User: The target is Coenzyme F420:L-glutamate ligase-like domain-containing protein, from a marine sediment metagenome. Target sequence: MSIFELKKEMNKSVDLPIRVGDIIIVRSALAHVLNHSKLSDPARSRIKEIDKILHESYKNVDVGFLTIENIVIVRDY
The starting binder is an antibody Fv, heavy-chain variable domain first, then light-chain: VH: EVQLLESGGGLVQPGGSLRLSCAASGFDIEKNSVSWVRQAPGKGLEWVSAIRGDGGNTYYADSVKGRFTISRDNSKNTLYLQMNSLRAEDTAVYYCAKFTIANAYWGQGTLVTVSS VL: DIQMTQSPSSLSASVGDRVTITCRASQSISIFLNWYQQKPGKAPKLLIYAALLLKSGVPSRFSGSGSGTDFTLTISSLQPEDFATYYCQQFSSSYPLTFGQGTKVEIK

Co-folded model of the target and the binder:
């Protein structure tokens, strides 16, 4: 694997089979890390950006489309 | 900014009819589910009805089925609740509300009083 | 249909007390539960969504916990402005949405 191929793979976006409930649990863990850990400025900034992306992924999901224990159907808004 | 504004509440006799309106702004009522939730004086919150954003399927609590009809006018971005065969137990403040995973948007409510 | 049962129905506490309100669902709702605060004459205000996450602008003395059927709202140090009625609400599937009957918190 060339260094150019590795850099491309490291920046690639991926689709993950993750549920909204799991995303919320991850955000709860990130809040704990941000409040209780000494982080370098770059690490803190990156974690805050990831937390924002996670929040944006579900915050406007309409509860009328939820099903019990299933992946939430997301409408484009 | 999401805003919901109810109107049309008032005094009505048992067996009467009333139509509530909810003017929506900050979102497209055609693409978003909206609910009616009521609260009798001194009592808790009760979900009453909803219309879904993706084709307008309608849903009703058992206590109002056959008597209430939810609808919308997409050109006016307005939700309606037609209430027929009203009973004393329908006396409540009626809210329209929009629920997402991370947010709940409520109007100010409109009072419906059903008394003889 | 999912029934939500809150406990207690009312309570009195002093400023500074730790207050705990519980909500039980008749079947599993995972973490899909909201907590609302309602003051007289006002619409409900969302405090905590998805059992765990605090809404922006809500004081950090409020916290939520639980999953499945048993959920808790905690106020770590009760303040005078926390006089209100608190409701849980499930949203784990399509309609109906259901609310707990409410818990009235009075400050001595």
């Amino acid at each position: 694997m060339s260094i150019f191929e590795l850099k491309k793979e490291m920046n690639k976006s991926v689709d993950l089979p993750i549920r909204v409930g799991d995303i919320i649990i991850v955000r709860s863990a990130l809040a704990h890390v941000l409040n209780h850990s000494k982080l370098s400025d770059p690490a803190r900034s990156r974690i805050k950006e990831i937390d924002k992306i996670l929040h944006e992924s579900y915050k406007n999901v309409d509860v009328g489309f939820l099903t019990i224990e299933n992946i939430v159907i997301v409408r484009d808004y | 900014e999401v805003q919901l504004l109810e109107s049309g509440g008032g005094l009505v006799q048992p067996g009467g009819s009333l139509r509530l309106s909810c003017a929506a702004s900050g979102f497209d009522i055609e693409k978003n589910s909206v609910s009616w939730v009521r609260q009798a004086p001194g009592k808790g919150l009760e979900w009453v009805s909803a219309i879904r954003g993706d084709g307008g399927n309608t849903y009703y609590a058992d206590s109002v089925k056959g008597r209430f009809t939810i609808s919308r006018d997409n050109s006016k971005n307005t939700l309606y609740l037609q209430m027929n065969s009203l009973r004393a137990e329908d006396t409540a403040v009626y809210y329209c509300a929009k629920f997402t995973i991370a947010n709940a948007y409520w109007g100010q409510g409109t009072l419906v009083t059903v008394s003889s | 249909d999912i029934q939500m049962t809150q406990s207690p129905s009312s309570l009195s506490a002093s400023v500074g007390d730790r207050v705990t309100i519980t909500c039980r669902a008749s079947q599993s709702i995972s973490i899909f539960l909201n907590w609302y605060q309602q003051k007289p004459g006002k619409a409900p205000k969302l405090l905590i969504y998805a059992a765990l996450l605090l809404k922006s602008g809500v004081p950090s003395r409020f916290s939520g916990s639980g999953s499945g059927t048993d959920f808790t709202l905690t106020i770590s140090s009760l303040q005078p402005e926390d006089f209100a009625t608190y409701y849980c609400q499930q949203f784990s599937s399509s309609y109906p949405l259901t609310f707990g009957q409410g818990t009235k918190v009075e400050i001595k």
Residues are numbered sequentially along each chain. The structures here are computer models, and each verdict on binding is a model's score of those predicted interfaces, not a laboratory measurement. The starting design is the first incumbent. Does the light-chain mutation I31L, in CDR-L1, improve predicted binding to the target?

Reply: No, it's predicted to be roughly neutral, so the incumbent stays. Light-chain I31 rests against the target's G21 and I24, on a helix. In the mutant, L31 keeps I24 but trades G21 for I25, and light-chain Y49 picks up a hydrogen bond to the target's H55. Leucine and isoleucine are equally greasy and the same size, which probably explains why one nonpolar contact simply replaces another.

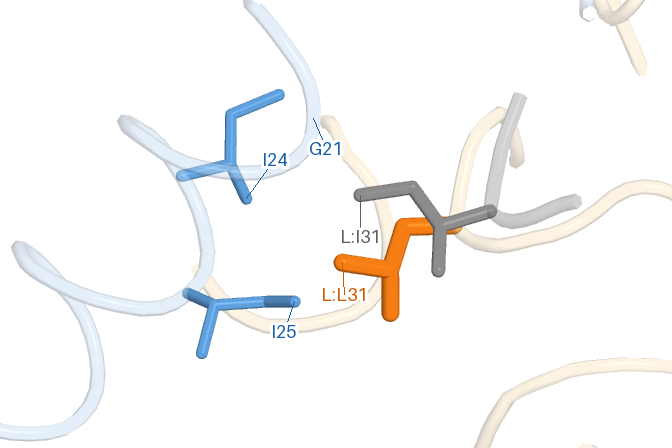
Light-chain I31L, old side chain gray and new one orange, beside the target's G21, I24 and I25 in blue. Dashes in these pictures mark polar contacts in a single prediction; a bond that most other predictions lack is treated as absent in the text.

User: Take a double mutant next: light-chain Y49L, in the framework, with light-chain L53I, in CDR-L2. If the binder carried both, would its predicted binding get stronger?

Reply: No, it would weaken, and by a large margin in the predictions. The incumbent is unchanged. Before the mutations, light-chain Y49 hydrogen-bonds to the target's R27 and Y58 and also lies against Y58, while light-chain L53 covers I24 and S28. With both changed, the model no longer settles on a reliable way to dock the pair. Leucine can't make tyrosine's side-chain hydrogen bonds, which is a likely part of the loss, but the mutations came together and neither can be blamed alone.

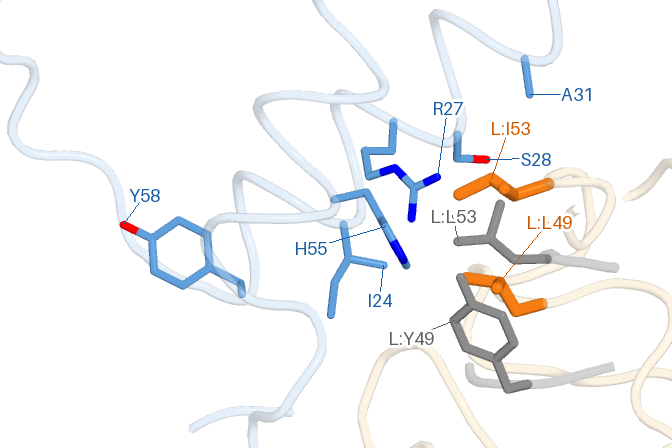
Light-chain Y49L and L53I, near the target's I24, R27, S28, A31, H55 and Y58.

User: Now the heavy chain. Which direction does predicted binding move with R52Q, in CDR-H2?

Reply: Nowhere; the prediction stays flat, and the incumbent keeps its arginine. Heavy-chain R52 lies along the target's F65. Q52 keeps that contact and adds a side-chain hydrogen bond to the backbone of the target's G64. Glutamine is shorter and uncharged, yet still long and polar. It seems able to do the same job, though the extra hydrogen bond brings no predicted gain.

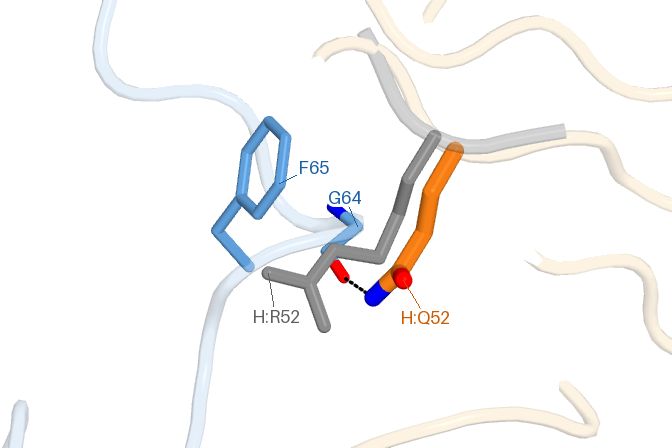
Heavy-chain R52Q, beside the target's G64 and F65.

User: Would the heavy-chain T100Y mutant, in CDR-H3, be predicted to bind better or worse than the incumbent?

Reply: Neither; the two are predicted to bind about the same, so T100 stays. In the incumbent, the heavy-chain T100 side chain hydrogen-bonds to the backbone of the target's K59 and touches N60 and V61. Y100 holds on to N60 only, and nearby heavy-chain N103 loses its own hydrogen bond to the K59 backbone. In return, heavy-chain K98 forms a salt bridge with the target's D62. That new pairing of opposite charges may offset what is lost.

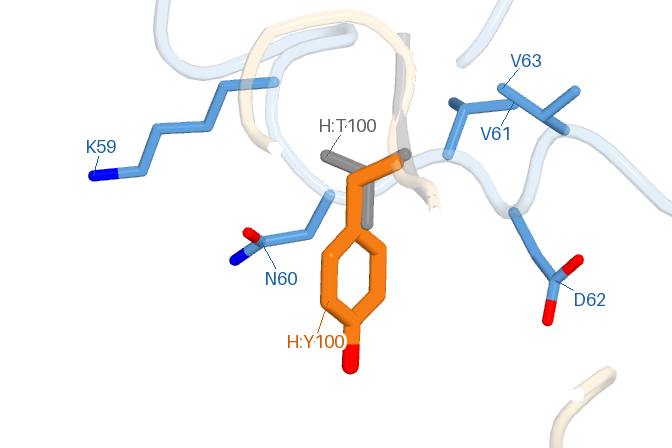
Heavy-chain T100Y, among the target's K59, N60, V61, D62 and V63.

User: Another pair, both on the heavy chain: D54E in CDR-H2 and A102V in CDR-H3. Does this double mutant improve predicted binding?

Reply: No, it makes predicted binding far worse, and the incumbent stands. Heavy-chain D54 sits against the target's F65. Heavy-chain A102 lies on K59 and shares a backbone-to-backbone hydrogen bond with it. In the mutant the model finds no dependable arrangement of the two proteins, so no new contacts can be read for E54 or V102. Both replacements are bulkier than the originals, and crowding is a possible cause, but the pair doesn't show which mutation matters.

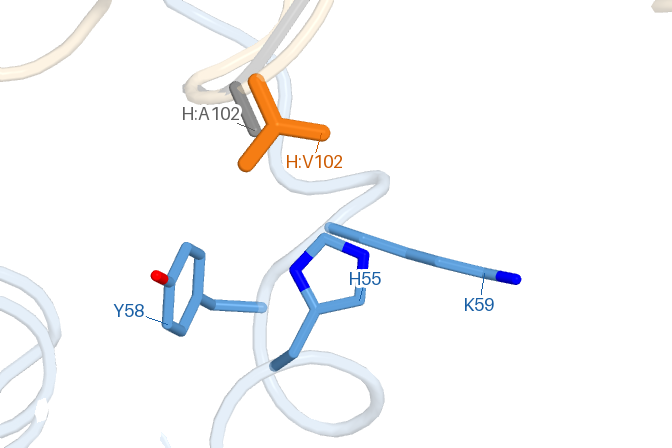
Heavy-chain A102V, from the double mutant, near the target's H55, Y58 and K59.

User: If the binder carried heavy-chain K31R, in CDR-H1, would its predicted binding get stronger?

Reply: No, it would stay about the same, and K31 is kept. Heavy-chain K31 makes only a glancing contact with the target's D62, and R31 does no more. Both side chains are long and positively charged, so a swap between them at the edge of the interface would be expected to change little.

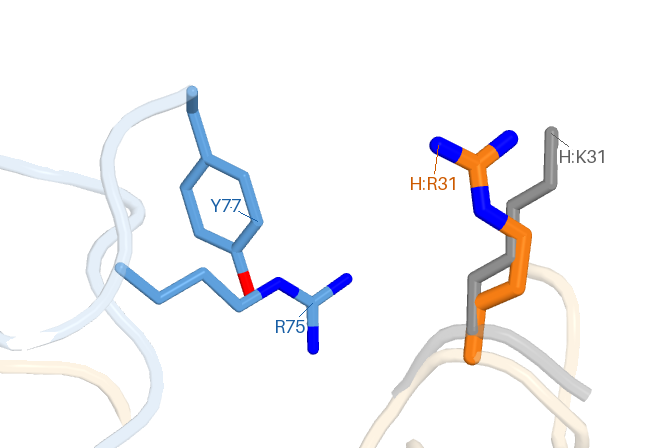
Heavy-chain K31R, with the target's R75 and Y77.

User: And light-chain F32G, in CDR-L1, which removes a whole aromatic ring? Which direction does predicted binding move?

Reply: It stays flat, and the incumbent still carries F32. In this version of the design, light-chain F32 only grazes the target's G21, so there is little contact to lose. G32 grazes I71 instead, and the neighbouring light-chain I31 now reaches I71 as well. The ring evidently contributes little to the prediction here, though that verdict belongs to this particular background.

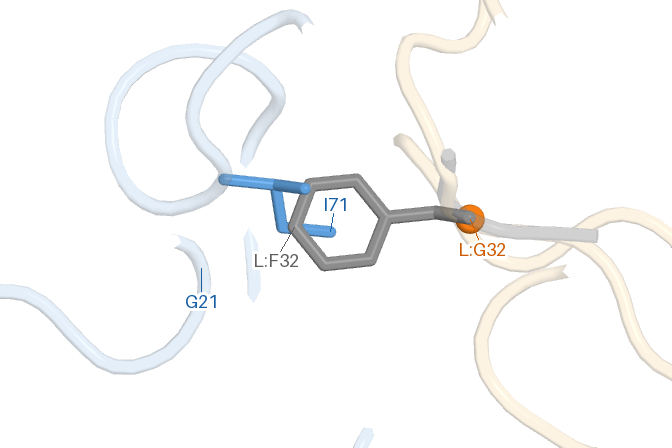
Light-chain F32G, near the target's G21 and I71.

User: Back to CDR-H3. Would the heavy-chain T100M mutant be predicted to bind better or worse than the incumbent?

Reply: Worse, according to the model, so T100 remains. M100 still touches the target's N60, but it loses V61 and the hydrogen bond to the K59 backbone. Heavy-chain N103 also drops its hydrogen bond to that backbone, and light-chain L53 comes away from I24. Light-chain F32 gains contact with G21. Methionine's side chain is nonpolar and a poor stand-in for threonine's hydroxyl, which probably contributes. Y100 lost the same hydrogen bond without a predicted penalty, but it came with a new salt bridge that M100 lacks.

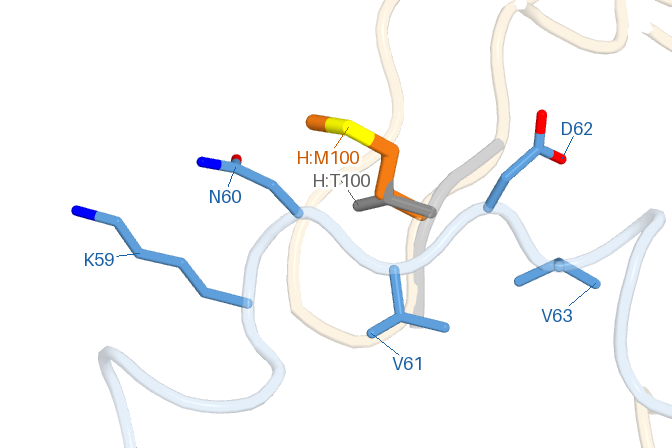
Heavy-chain T100M, among the target's K59, N60, V61, D62 and V63.

User: Does heavy-chain R52A, in CDR-H2, improve predicted binding?

Reply: No, it makes predicted binding worse, and the incumbent keeps R52. Arginine's contact with the target's F65 disappears, and A52 has no lasting contact with the target at all. Alanine is probably just too small. Set beside R52Q, which was neutral, this suggests that the position needs a side chain with some length more than it needs a positive charge.

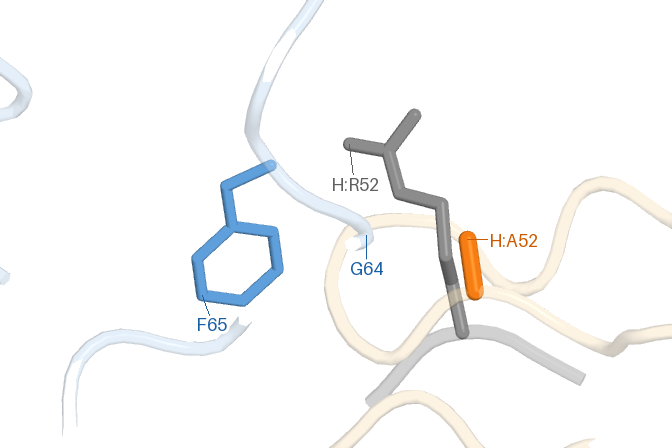
Heavy-chain R52A, beside the target's G64 and F65.

User: If the binder carried heavy-chain S33Y, in CDR-H1, would its predicted binding get stronger?

Reply: No, it would be expected to weaken, so S33 stays. Heavy-chain S33 hydrogen-bonds to the target's D62 through both its backbone and its side chain. With Y33 in place, the model has no docked arrangement it can trust, so the fate of those bonds can't be read. Tyrosine also has a hydroxyl, so the likelier problem is its much greater size in a spot that serine fills neatly.

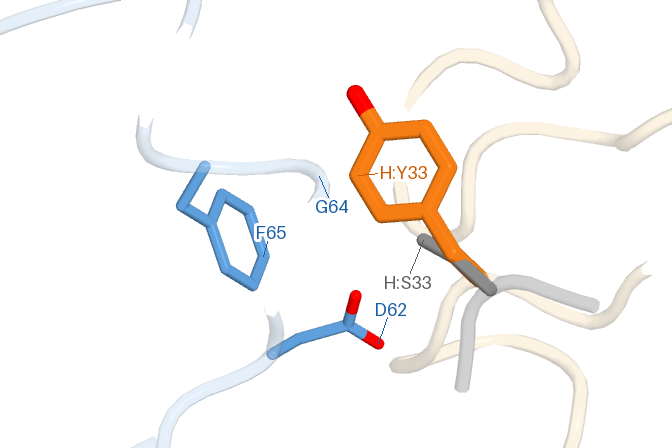
Heavy-chain S33Y, near the target's D62, G64 and F65.

User: Next, a light-chain double mutant: S30D in CDR-L1 with F91Y in CDR-L3. Which direction does predicted binding move?

Reply: Upward. The double mutant is predicted to bind better and becomes the new incumbent, carrying D30 and Y91. The listed contacts don't explain why. Light-chain Y91 lies against the target's V63 and L66 just as F91 did, and position 30 has no steady contact with the target before or after. Tyrosine keeps the aromatic ring and adds a hydroxyl, while aspartate adds a negative charge, but the credit can't be divided between them.

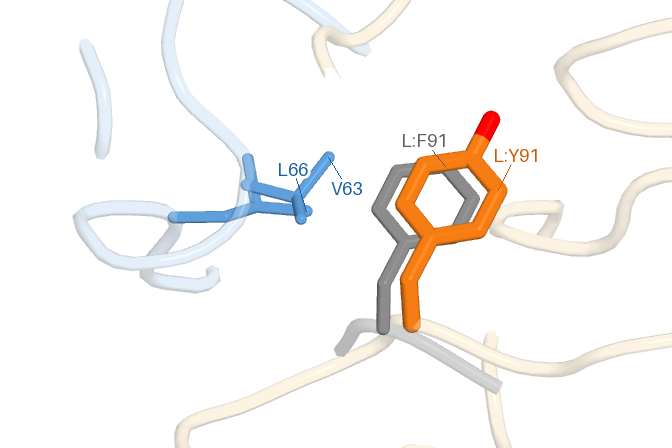
Light-chain F91Y, from the double mutant, against the target's V63 and L66.

User: With D30 and Y91 in place, go back to CDR-L1. Would the light-chain I31V mutant be predicted to bind better or worse than the incumbent?

Reply: Better, so V31 joins D30 and Y91 in the new incumbent. V31 itself touches less: it keeps the target's I24 and gives up G21. The gains appear beside it. Light-chain D30 now forms a salt bridge with the target's R19 and touches I68, and light-chain F32 packs against V20. Valine is slightly smaller than isoleucine, and that may let the loop settle closer around its neighbours.

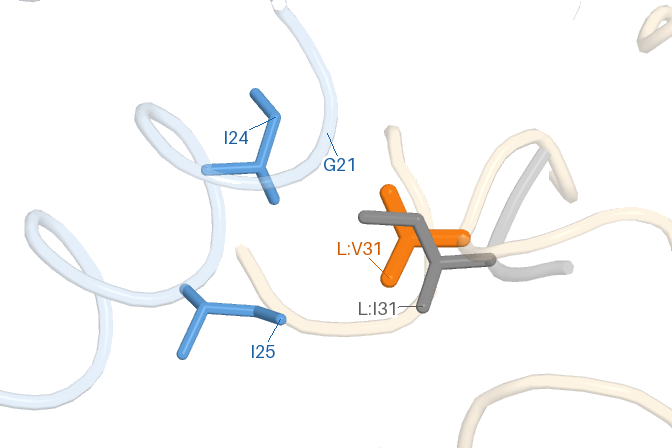
Light-chain I31V, beside the target's G21, I24 and I25.

User: Does light-chain F32Q, also in CDR-L1, improve predicted binding now?

Reply: No, it makes predicted binding far worse, and the incumbent is kept. In this background, light-chain F32 is properly buried against the target's V20, L66 and I68. Q32 only skims L66. Light-chain D30 and S92 also lose their contact with I68, and V31 loses I24. A polar side chain is a poor match for this greasy patch, which likely accounts for much of the drop. The earlier F32G was neutral, but there the ring was hardly touching the target.

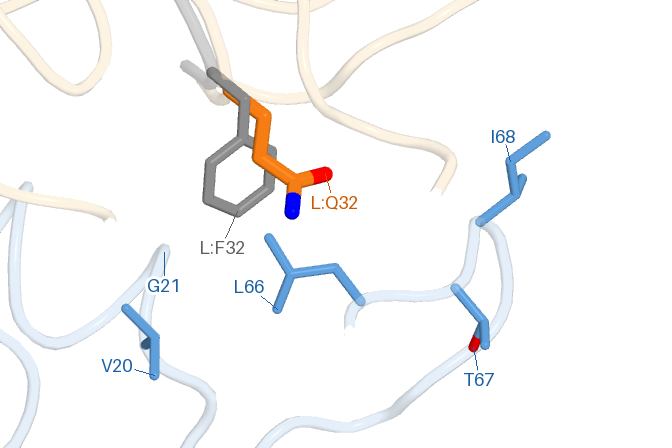
Light-chain F32Q, among the target's V20, G21, L66, T67 and I68.

User: If the binder carried light-chain S92F, in CDR-L3, would its predicted binding get stronger?

Reply: No, the model expects it to weaken, so S92 remains. Light-chain S92 lies on the target's I68 and shares a backbone-to-backbone hydrogen bond with it. F92 loses both and merely brushes L66 and T67. Light-chain D30 and F32 also lose contact with I68, and light-chain S94 loses G64. Phenylalanine is greasy enough for I68, so its bulk is the likelier trouble, pushing the loop out of place.

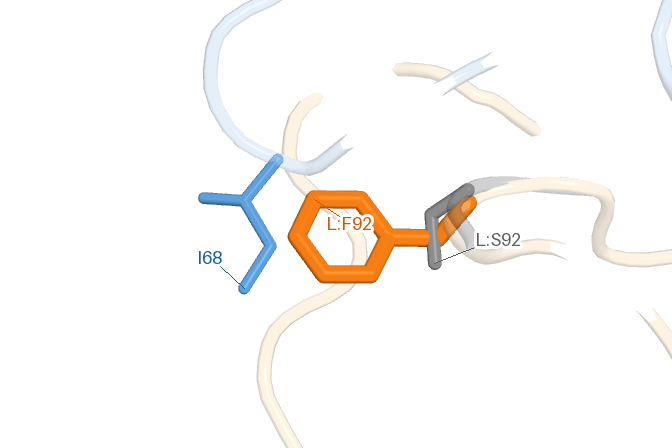
Light-chain S92F, near the target's I68.

User: Heavy-chain position 100 again, this time T100P. Which direction does predicted binding move?

Reply: Downward, and the incumbent keeps T100. P100 retains the target's N60 but loses V61 and the hydrogen bond to the K59 backbone. Other losses follow: heavy-chain R52 gives up a side-chain hydrogen bond to the G64 backbone, heavy-chain I101 leaves V20, and light-chain S92 loses its backbone bond to I68. Light-chain V31 gains I25 and F32 gains G21, evidently not enough to compensate. Proline's side chain can't form hydrogen bonds, so the K59 link has no replacement.

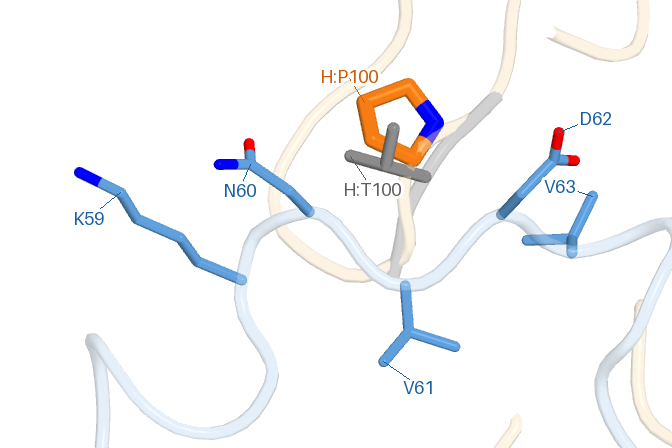
Heavy-chain T100P, among the target's K59, N60, V61, D62 and V63.

User: Would the light-chain L52Y mutant, in CDR-L2, be predicted to bind better or worse than the incumbent?

Reply: Far worse, so L52 stays. Light-chain L52 nestles against the target's I24, I25 and S28, and Y52 keeps only S28. Light-chain D30 loses both its salt bridge with R19 and its contact with I68, and heavy-chain R52 loses its hydrogen bond to the G64 backbone. Heavy-chain N103 regains one to the K59 backbone. Tyrosine is larger and more polar than leucine, and probably fits poorly against the isoleucines.

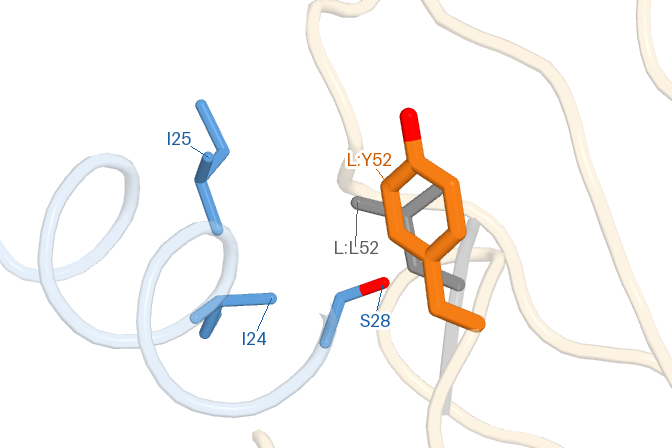
Light-chain L52Y, beside the target's I24, I25 and S28.

User: Does heavy-chain I101V, in CDR-H3, improve predicted binding?

Reply: Yes, the mutant is predicted to bind better and becomes the incumbent, adding V101 to the light-chain D30, V31 and Y91. The contacts don't reveal the reason. V101 touches the target's V20, Y58, V61 and L66 exactly as I101 did, and keeps the backbone-to-backbone hydrogen bond with V61. One possibility is that valine, slightly smaller but just as nonpolar, fits the pocket with less strain.

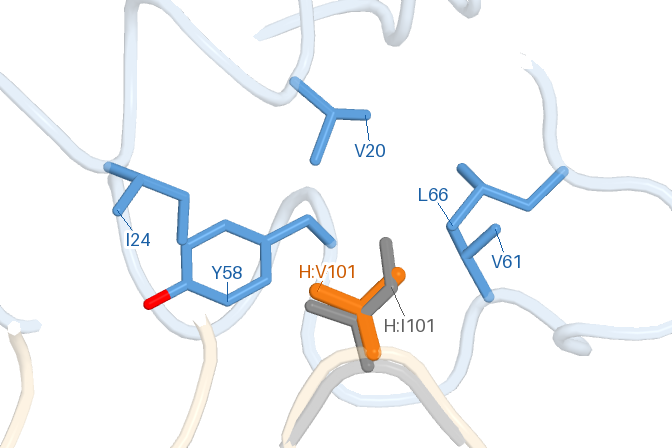
Heavy-chain I101V, among the target's V20, I24, Y58, V61 and L66.

User: One more pair, on that new incumbent: heavy-chain T100I with light-chain S92F. If the binder carried both, would its predicted binding get stronger?

Reply: No, it would weaken in the predictions, and the incumbent holds. Heavy-chain I100 still touches the target's N60 and V61, but has lost the hydrogen bond to the K59 backbone, which a purely hydrocarbon side chain can't make. Light-chain F92 loses I68 and just grazes T67. Light-chain D30 and F32 leave I68 too, and S94 drops a hydrogen bond to the G64 backbone. New contacts appear from heavy-chain D54 to F65, light-chain V31 to I25 and light-chain Y49 to H55. S92F was also unfavorable alone, but the pair can't show how much each mutation costs here.

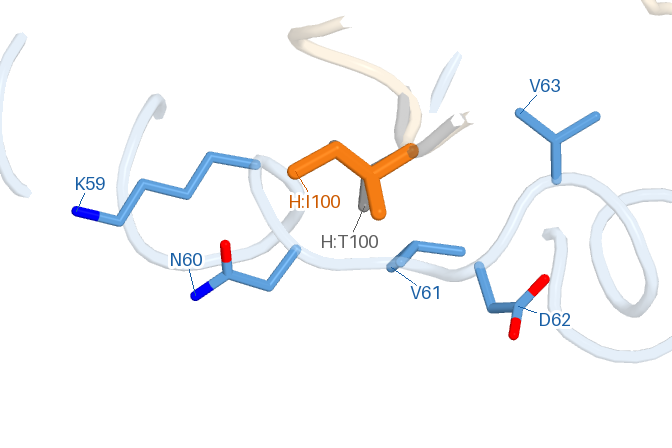
Heavy-chain T100I, from the double mutant, among the target's K59, N60, V61, D62 and V63.

User: Which design is best overall, then, and what does this target want from a binder?

Reply: The best is the last incumbent, with light-chain S30D, I31V and F91Y and heavy-chain I101V. It is predicted to bind far better than the starting design. Its sequence: VH: EVQLLESGGGLVQPGGSLRLSCAASGFDIEKNSVSWVRQAPGKGLEWVSAIRGDGGNTYYADSVKGRFTISRDNSKNTLYLQMNSLRAEDTAVYYCAKFTVANAYWGQGTLVTVSS VL: DIQMTQSPSSLSASVGDRVTITCRASQSIDVFLNWYQQKPGKAPKLLIYAALLLKSGVPSRFSGSGSGTDFTLTISSLQPEDFATYYCQQYSSSYPLTFGQGTKVEIK

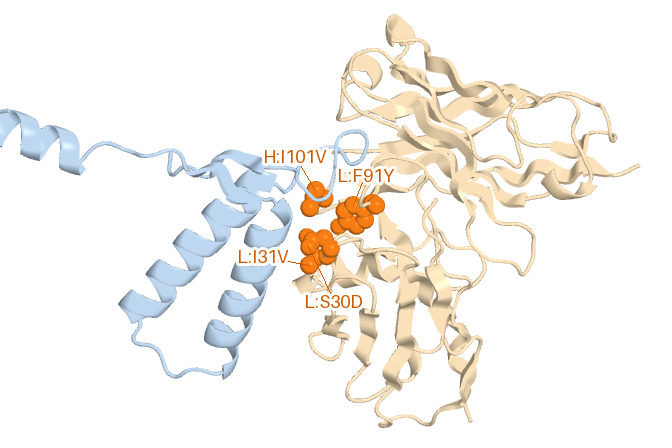
The whole final complex, target pale blue and binder pale orange, with the side chains that differ from the start as orange spheres.

As for the target, the predictions favor a binder that follows its K59 to I68 stretch with hydrogen bonds and covers the neighbouring helix with compact, nonpolar side chains.

On the heavy chain, position 100 favors threonine, which hydrogen-bonds to the K59 backbone. Methionine and proline score worse, isoleucine does so in a pair, and tyrosine only breaks even. Position 101 wants a compact nonpolar residue, with valine ahead of isoleucine. Position 52 needs reach: arginine and glutamine serve equally, alanine doesn't. Position 33 favors small, polar serine facing D62, and tyrosine there is unfavorable.

On the light chain, position 31 suits aliphatic residues, valine best so far, though it was tried only with D30 and Y91 present. Position 52 wants leucine against the isoleucines, not tyrosine. Position 32 should stay aromatic once it is buried against V20, L66 and I68; glutamine is costly there, although glycine was tolerated in the starting design. Position 92 favors small serine over phenylalanine. Aspartate at 30, able to pair with R19, and tyrosine at 91 are a favorable combination, but their separate shares are unknown.

Two more cautions come from pairs that were never separated: changing light-chain Y49 and L53 together, or heavy-chain D54 and A102 together, is predicted to be very damaging. The general advice is to avoid bulk where a small residue already fits, and to avoid giving up a hydrogen bond to the target's backbone without something to replace it.